# Shaping a helical minibinder against a DUF2795 protein

Let's start with a tryptophan. It is the only one in our target, a DUF2795 domain-containing protein from Actinomycetes, and it sits on a helix a turn away from an arginine. Nearby are a second helical surface and an acidic tail. Facing them is an 87-residue minibinder. Every structure and binding outcome you'll meet here is computed, and none is measured.

Here is the target: MANPNLTTPVTRIEIVDAIGGAFVASPVTAADLVAAADDAHARPEVLQTLRRLPARTYHSLRDLWEYLGDIPVDVED

And here is the starting binder: SEEERRIERKIRRLLRVLAALRAIKKILKALERIVAALLAKDPTPEIAATLNTIRKNIARLDSYEEVISDKVAKLRRELERARRQRQ

Predicted complex (target, then binder):
């Protein structure tokens, strides 16, 4: 049966782990971010989260949070 | 109160993390300057790739700082609210 580690929530820190360097070549598209996360071997849940982003360009990491506002910064205390 | 002290401890921990990230970033920026100077003297694809990797990692550290700084700001507002409600 599933345990807590199988469904660990996605966090903003985990997103930074996967794509935090992508904005060196800004602006980037949502597809560019998914590809960067895939290249970084991010969990499928991270890829699914990034796929929620609208098809547009993004100039900085901060631009993502208005579309991903439900994603917590870290595992809650 | 105990809740206020927990929030204060979290803030202090995150500030220590921010200080460490800033120290690492300073080292990477110094390395960036050295590798950029090397590339100017000897423009090889290997040196260019190294410079790009350094720049990507600096951008990654900037991203960590941004997310953690936003959390600290949020926790400071939460702490202020808890202190005011205690009155």

The binder's second helix makes most of the contact, running from the target's V24 past G21, G20, D17, V16 and I13, and on to R62, W65 and V73. Its first helix reaches the tail. Swaps always refer to the binder, and each mutant is built on the running best and compared with it.

## K10P and E66Y

Our entry for the K10P and E66Y mutant carries this verdict: predicted binding is severely impaired. K10, on the first helix, forms a salt bridge with the target's D74, while E66, on the second, pairs with the target's R62. The mutant has no reliable docked position. Both charge pairs are removed, and proline tends to disrupt helices, so we can't single out either swap.

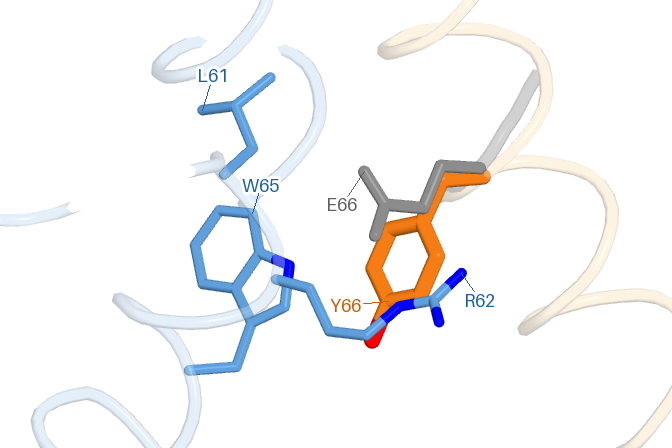
E66Y beside the target's L61, R62 and W65, with the old side chain gray, the new one orange and target residues blue. Each close-up shows one of several predicted models, with close polar atoms joined by dashes; the text counts only contacts that most of the models share.

## K56L and K71Y

If K56L and K71Y are tested together, they should come out ahead in predicted binding. Both sit on the second helix. Position 56 shifts its packing from the target's V24 to G21, and position 71 stays against the target's V73. Leucine and tyrosine plausibly suit these nonpolar spots better than lysine, though the credit belongs to the pair. This becomes the running best.

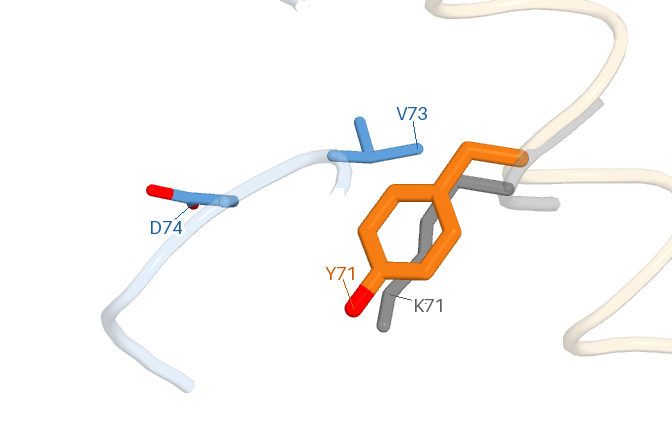
K71Y next to the target's V73 and D74.

## Y71V

In our computational screen, Y71V is predicted to weaken binding. Valine still touches the target's V73, but the binder's I68 loses its packing against the target's I13. The broad ring may cover this loop better than a short, branched side chain can. We keep the tyrosine.

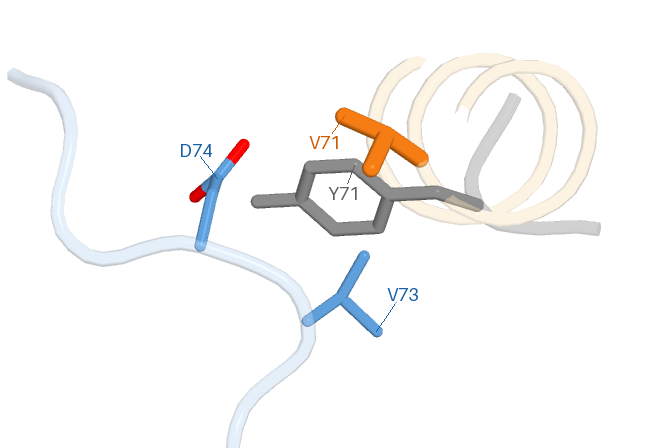
Y71V with the target's V73 and D74.

## S63N and Y64H

Applied to the running best, S63N and Y64H disfavor binding in the model. Like serine, asparagine hydrogen-bonds to the backbone of the target's G20, but it packs against V16 and L61 instead of G20. Histidine keeps tyrosine's packing on the target's V16 and D17, yet loses the hydrogen bond to D17. That loss could matter, although we can't separate the swaps. Neither stays.

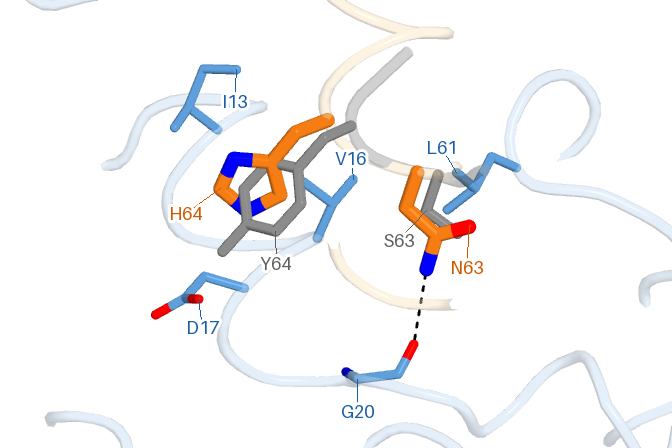
S63N and Y64H among the target's I13, V16, D17, G20 and L61.

## R13Y and R60L

After R13Y and R60L, the binder is expected to bind much as before. Position 13, on the first helix, has no consistent target contact with either residue. At 60, on the second, leucine rests on the target's G20 just as arginine does, suggesting that this contact needs no charge. The running best stands.

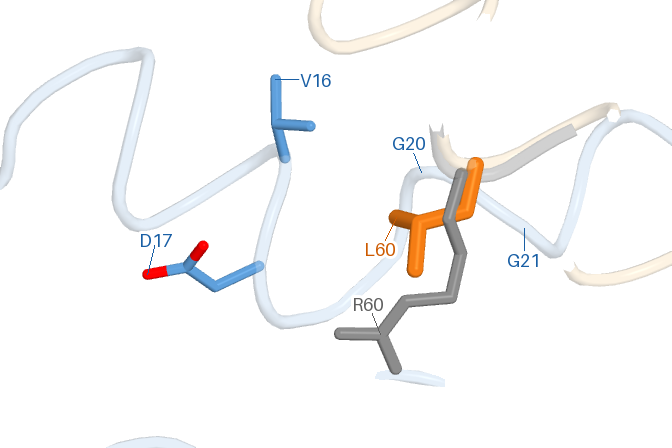
R60L near the target's V16, D17, G20 and G21.

## R6K

R6K, compared with the running best, is predicted to preserve affinity. Neither residue at this first-helix position holds a lasting contact with the target, and the charge is unchanged. The binder's I68 slips off the target's I13, with no evident cost. We stay with arginine.

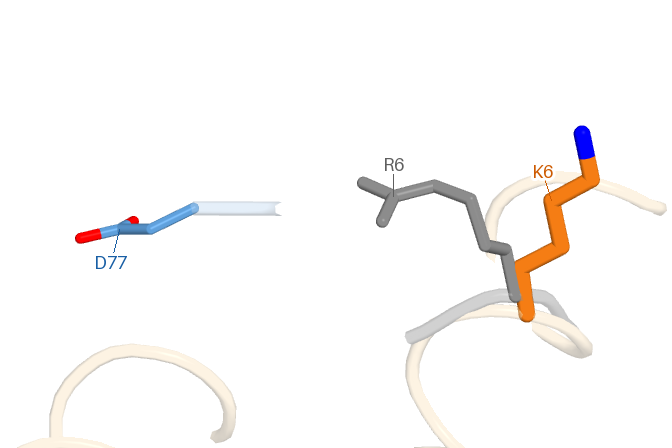
R6K and the target's D77.

## Y64V

Our entry for Y64V carries this verdict: predicted binding is greatly impaired. Tyrosine lies against the target's V16 and D17 and hydrogen-bonds to D17, whereas valine only grazes I13 and V16. The binder's R60 picks up a salt bridge to D17, apparently too little to compensate. Valine probably lacks both the reach and the polar tip, so tyrosine stays.

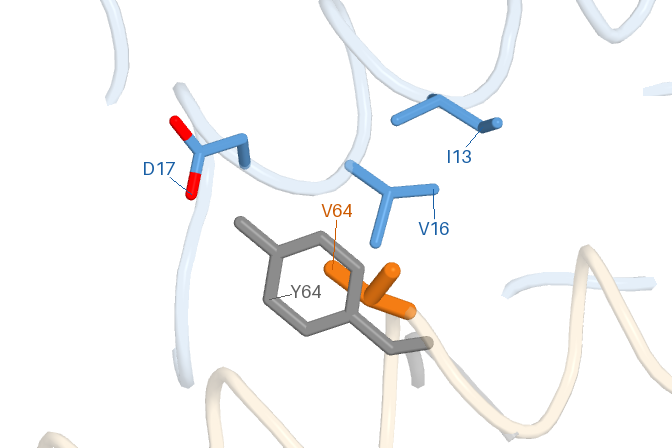
Y64V facing the target's I13, V16 and D17.

## R60M

If R60M is tested, its predicted binding should come out level with the running best. Methionine lies on the target's G20, as arginine and leucine do. Glycine has no side chain, so perhaps any of these long or greasy residues can cover the exposed backbone. We keep R60.

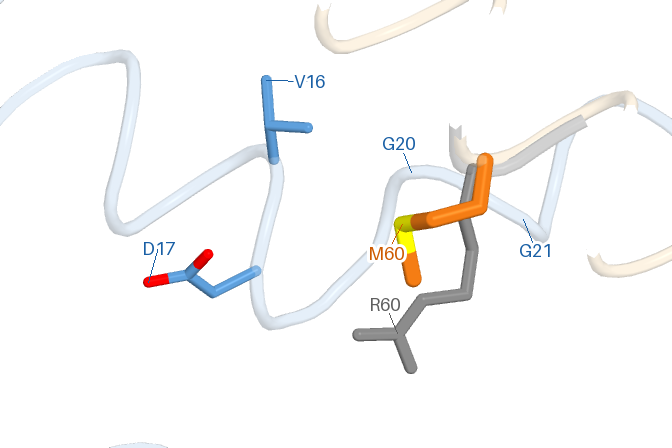
R60M alongside the target's V16, D17, G20 and G21.

## E66K

In our screen, E66K is predicted to weaken binding sharply. Glutamate packs against the target's R62, forms a salt bridge with it and hydrogen-bonds to its backbone. With lysine, the model finds no trustworthy arrangement of the pair. Repulsion between positive charges is a reasonable explanation, and we discard the swap.

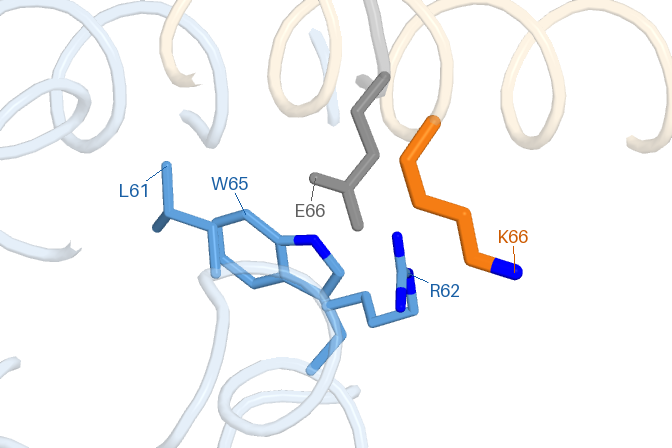
E66K by the target's L61, R62 and W65.

## S63V

Applied to the running best, S63V strongly disfavors predicted binding. Serine nestles against the target's G20 and hydrogen-bonds to its backbone, while the valine mutant fails to dock convincingly. Valine has no hydroxyl, and its branch may crowd a close approach between helices. Serine remains.

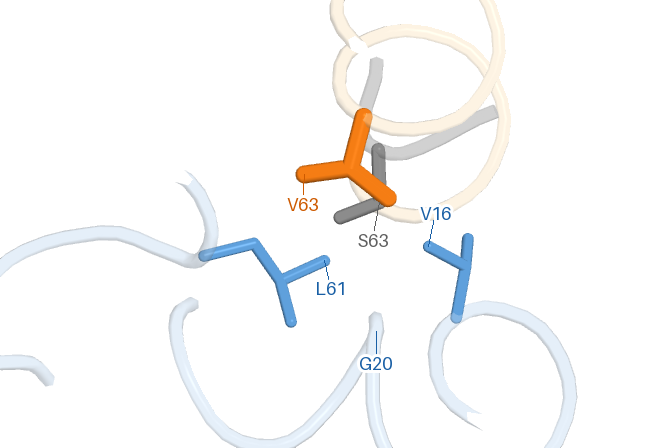
S63V amid the target's V16, G20 and L61.

## V67D

After V67D, the binder is expected to bind far more loosely. Valine, on the second helix, packs against the target's V16 and our tryptophan, W65. Aspartate leaves no dependable model of the complex. Burying a charge on this greasy patch probably costs too much, since the charge must shed its water. We keep valine.

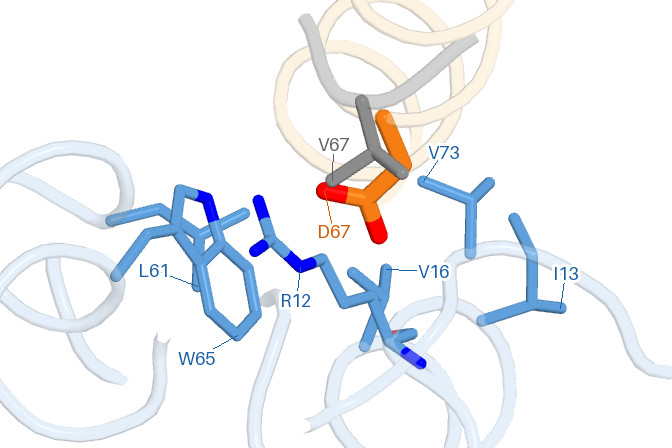
V67D, laid onto the earlier design's pose, with the target's R12, I13, V16, L61, W65 and V73.

## R6E

R6E, compared with the running best, is predicted to leave affinity about the same. Glutamate, like arginine, finds no stable partner on the target. The binder's R60 loses its contact with the target's G20, without an apparent penalty. Even charge reversal is tolerated, suggesting that position 6 lies outside the working interface. The running best is unchanged.

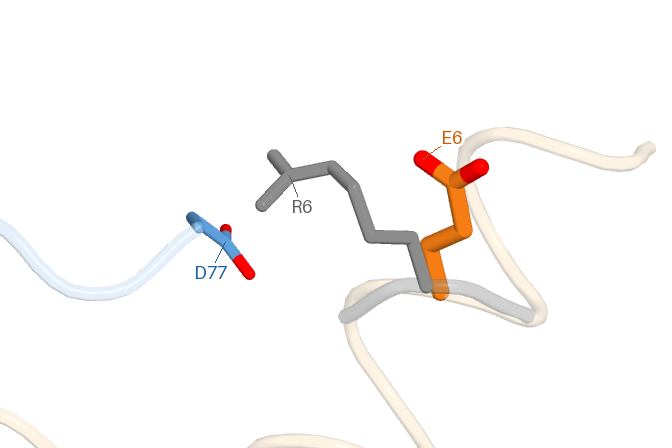
R6E shown with the target's D77.

## E66R

Our entry for E66R carries this verdict: predicted binding is badly impaired. Arginine replaces the glutamate that pairs with the target's R62, and no credible complex emerges. This echoes lysine and supports the idea that positive charge is unwelcome here. We drop the swap.

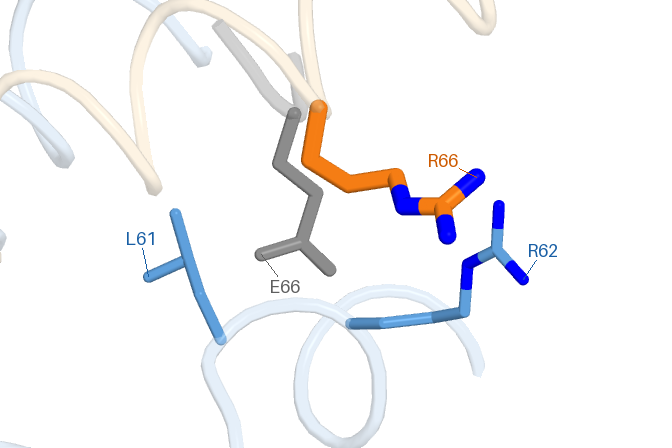
E66R opposite the target's L61 and R62.

## E66M

If E66M is tested, it should come out ahead of the running best in predicted binding. Methionine gives up the salt bridge and backbone hydrogen bond to the target's R62, yet keeps the packing and adds the target's L61. The binder's A59 gains contact with G21 on the target, while V67 loses W65.

So negative charge is dispensable here. A flexible, neutral chain may fit against the leucine and the arginine's hydrocarbon stem without the repulsion lysine or arginine would bring. We carry M66 forward.

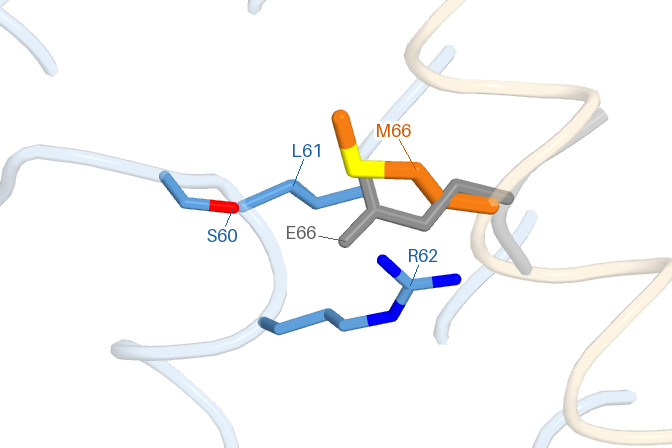
E66M against the target's S60, L61 and R62.

## Y64K

In our screen, Y64K is predicted to weaken binding greatly. Lysine still touches the target's V16 and makes a salt bridge with D17, but loses tyrosine's packing on I13 and D17. Elsewhere, the binder's A59 leaves the target's G21 and V24, and its K10 loses the target's E76. A charge pair seems a poor substitute for a broad ring, so Y64 stays.

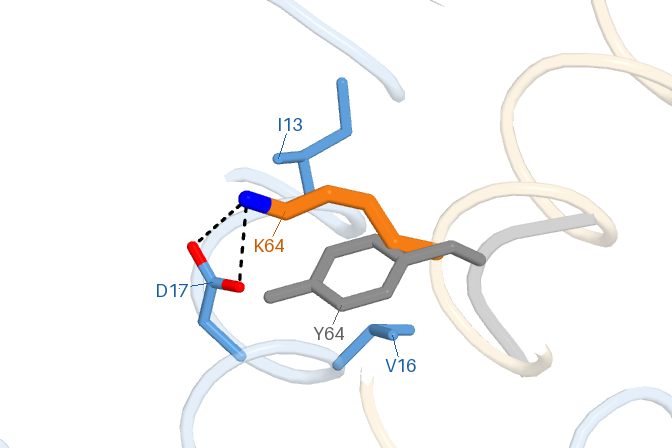
Y64K near the target's I13, V16 and D17.

## K74R

Applied to the running best, K74R favors binding in the model. Both residues reach from the second helix to form a salt bridge with the target's D77, so the contacts alone don't explain the gain. Arginine's flat, charged tip may engage the carboxylate with better geometry. This mutant becomes the running best.

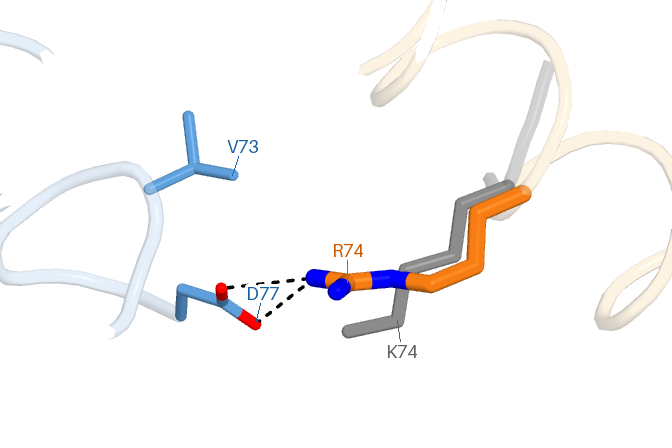
K74R with the target's V73 and D77.

## D70L

After D70L, the binder is expected to bind much more loosely. Aspartate, a helical turn beyond M66, forms a salt bridge with the target's R62; with leucine, the model cannot place the binder with confidence. Now that position 66 is neutral, R62 may depend on this acidic partner. We keep D70.

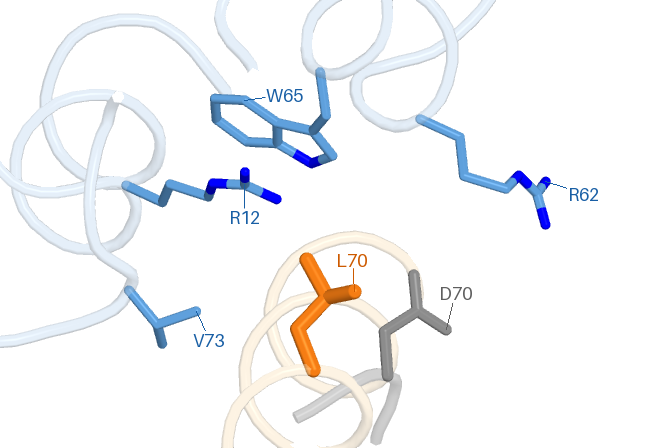
D70L among the target's R12, R62, W65 and V73.

## Y64W

Y64W, compared with the running best, is predicted to reduce affinity. Tryptophan packs on the same target residues, I13, V16 and D17, but lacks tyrosine's hydrogen bond to D17. It costs less than valine or lysine did, suggesting that the ring does much of the work and the hydroxyl adds to it. Tyrosine stays.

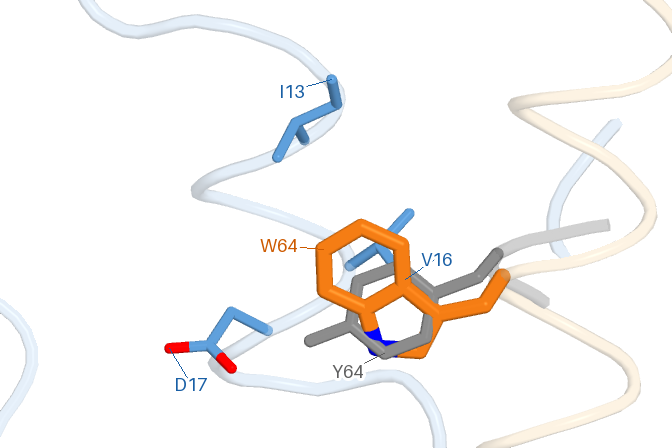
Y64W over the target's I13, V16 and D17.

## S63M

Our entry for S63M carries this verdict: predicted binding is severely impaired. In this running best, serine packs against the target's V16, and methionine leaves no convincing bound structure. Valine behaved similarly, while the mutant containing asparagine still docked, which suggests a tight spot preferring small, polar residues. We keep serine.

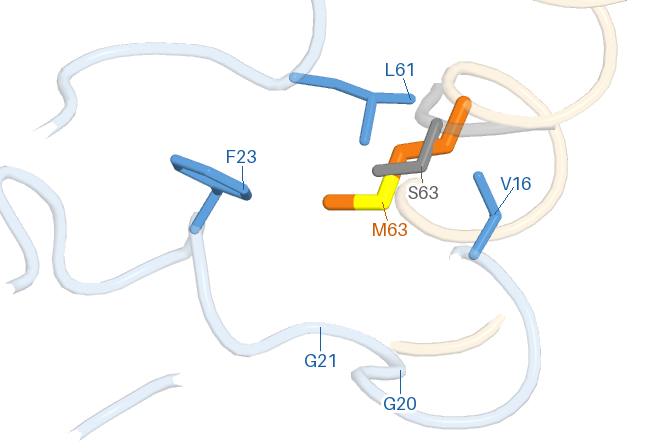
S63M beside the target's V16, G20, G21, F23 and L61.

## What this target wants

The best design overall combines K56L, K71Y, E66M and K74R. It has a confidently modelled interface and is predicted to bind far better than the starting design.

Its sequence is: SEEERRIERKIRRLLRVLAALRAIKKILKALERIVAALLAKDPTPEIAATLNTIRLNIARLDSYEMVISDYVARLRRELERARRQRQ

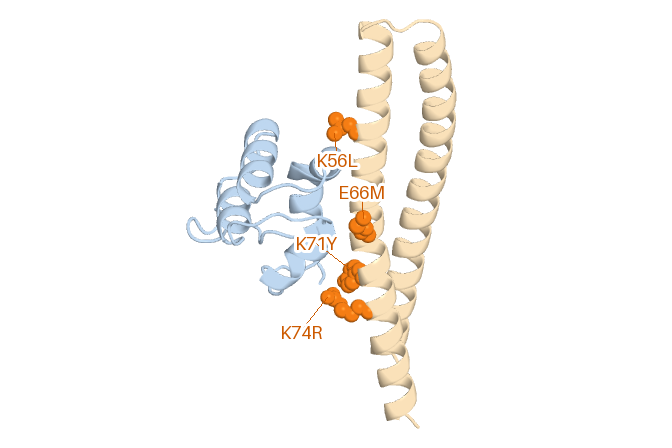
The whole final complex, with the target pale blue, the binder pale orange and side chains that differ from the start as orange spheres.

The predictions favor a largely uncharged face on the binder's second helix. At its center, they want tyrosine at 64 to cover the target's I13 and V16 and hydrogen-bond to D17, a small polar residue at 63, and nonpolar valine at 67. Methionine suits 66, against the target's L61 and R62. On the flanks, tyrosine at 71 covers the target's V73, while L56, introduced only alongside Y71, joins A59 against the target's G21 and V24.

Around that face, the predictions favor matched charges: aspartate at 70 for the target's R62, and arginine at 74 for its D77. The binder's K10 and R13 also pair with the acidic tail, though neither is tested alone. Positions 6 and 60 appear tolerant.

What the models disfavor is positive charge at 66, a buried acid at 67, larger greasy residues at 63, loss of the acid at 70, and replacement of tyrosine at 64 or 71. Judge each salt bridge in its setting: predicted binding improves when we trade one for packing at 66, and falls when we trade packing for one at 64.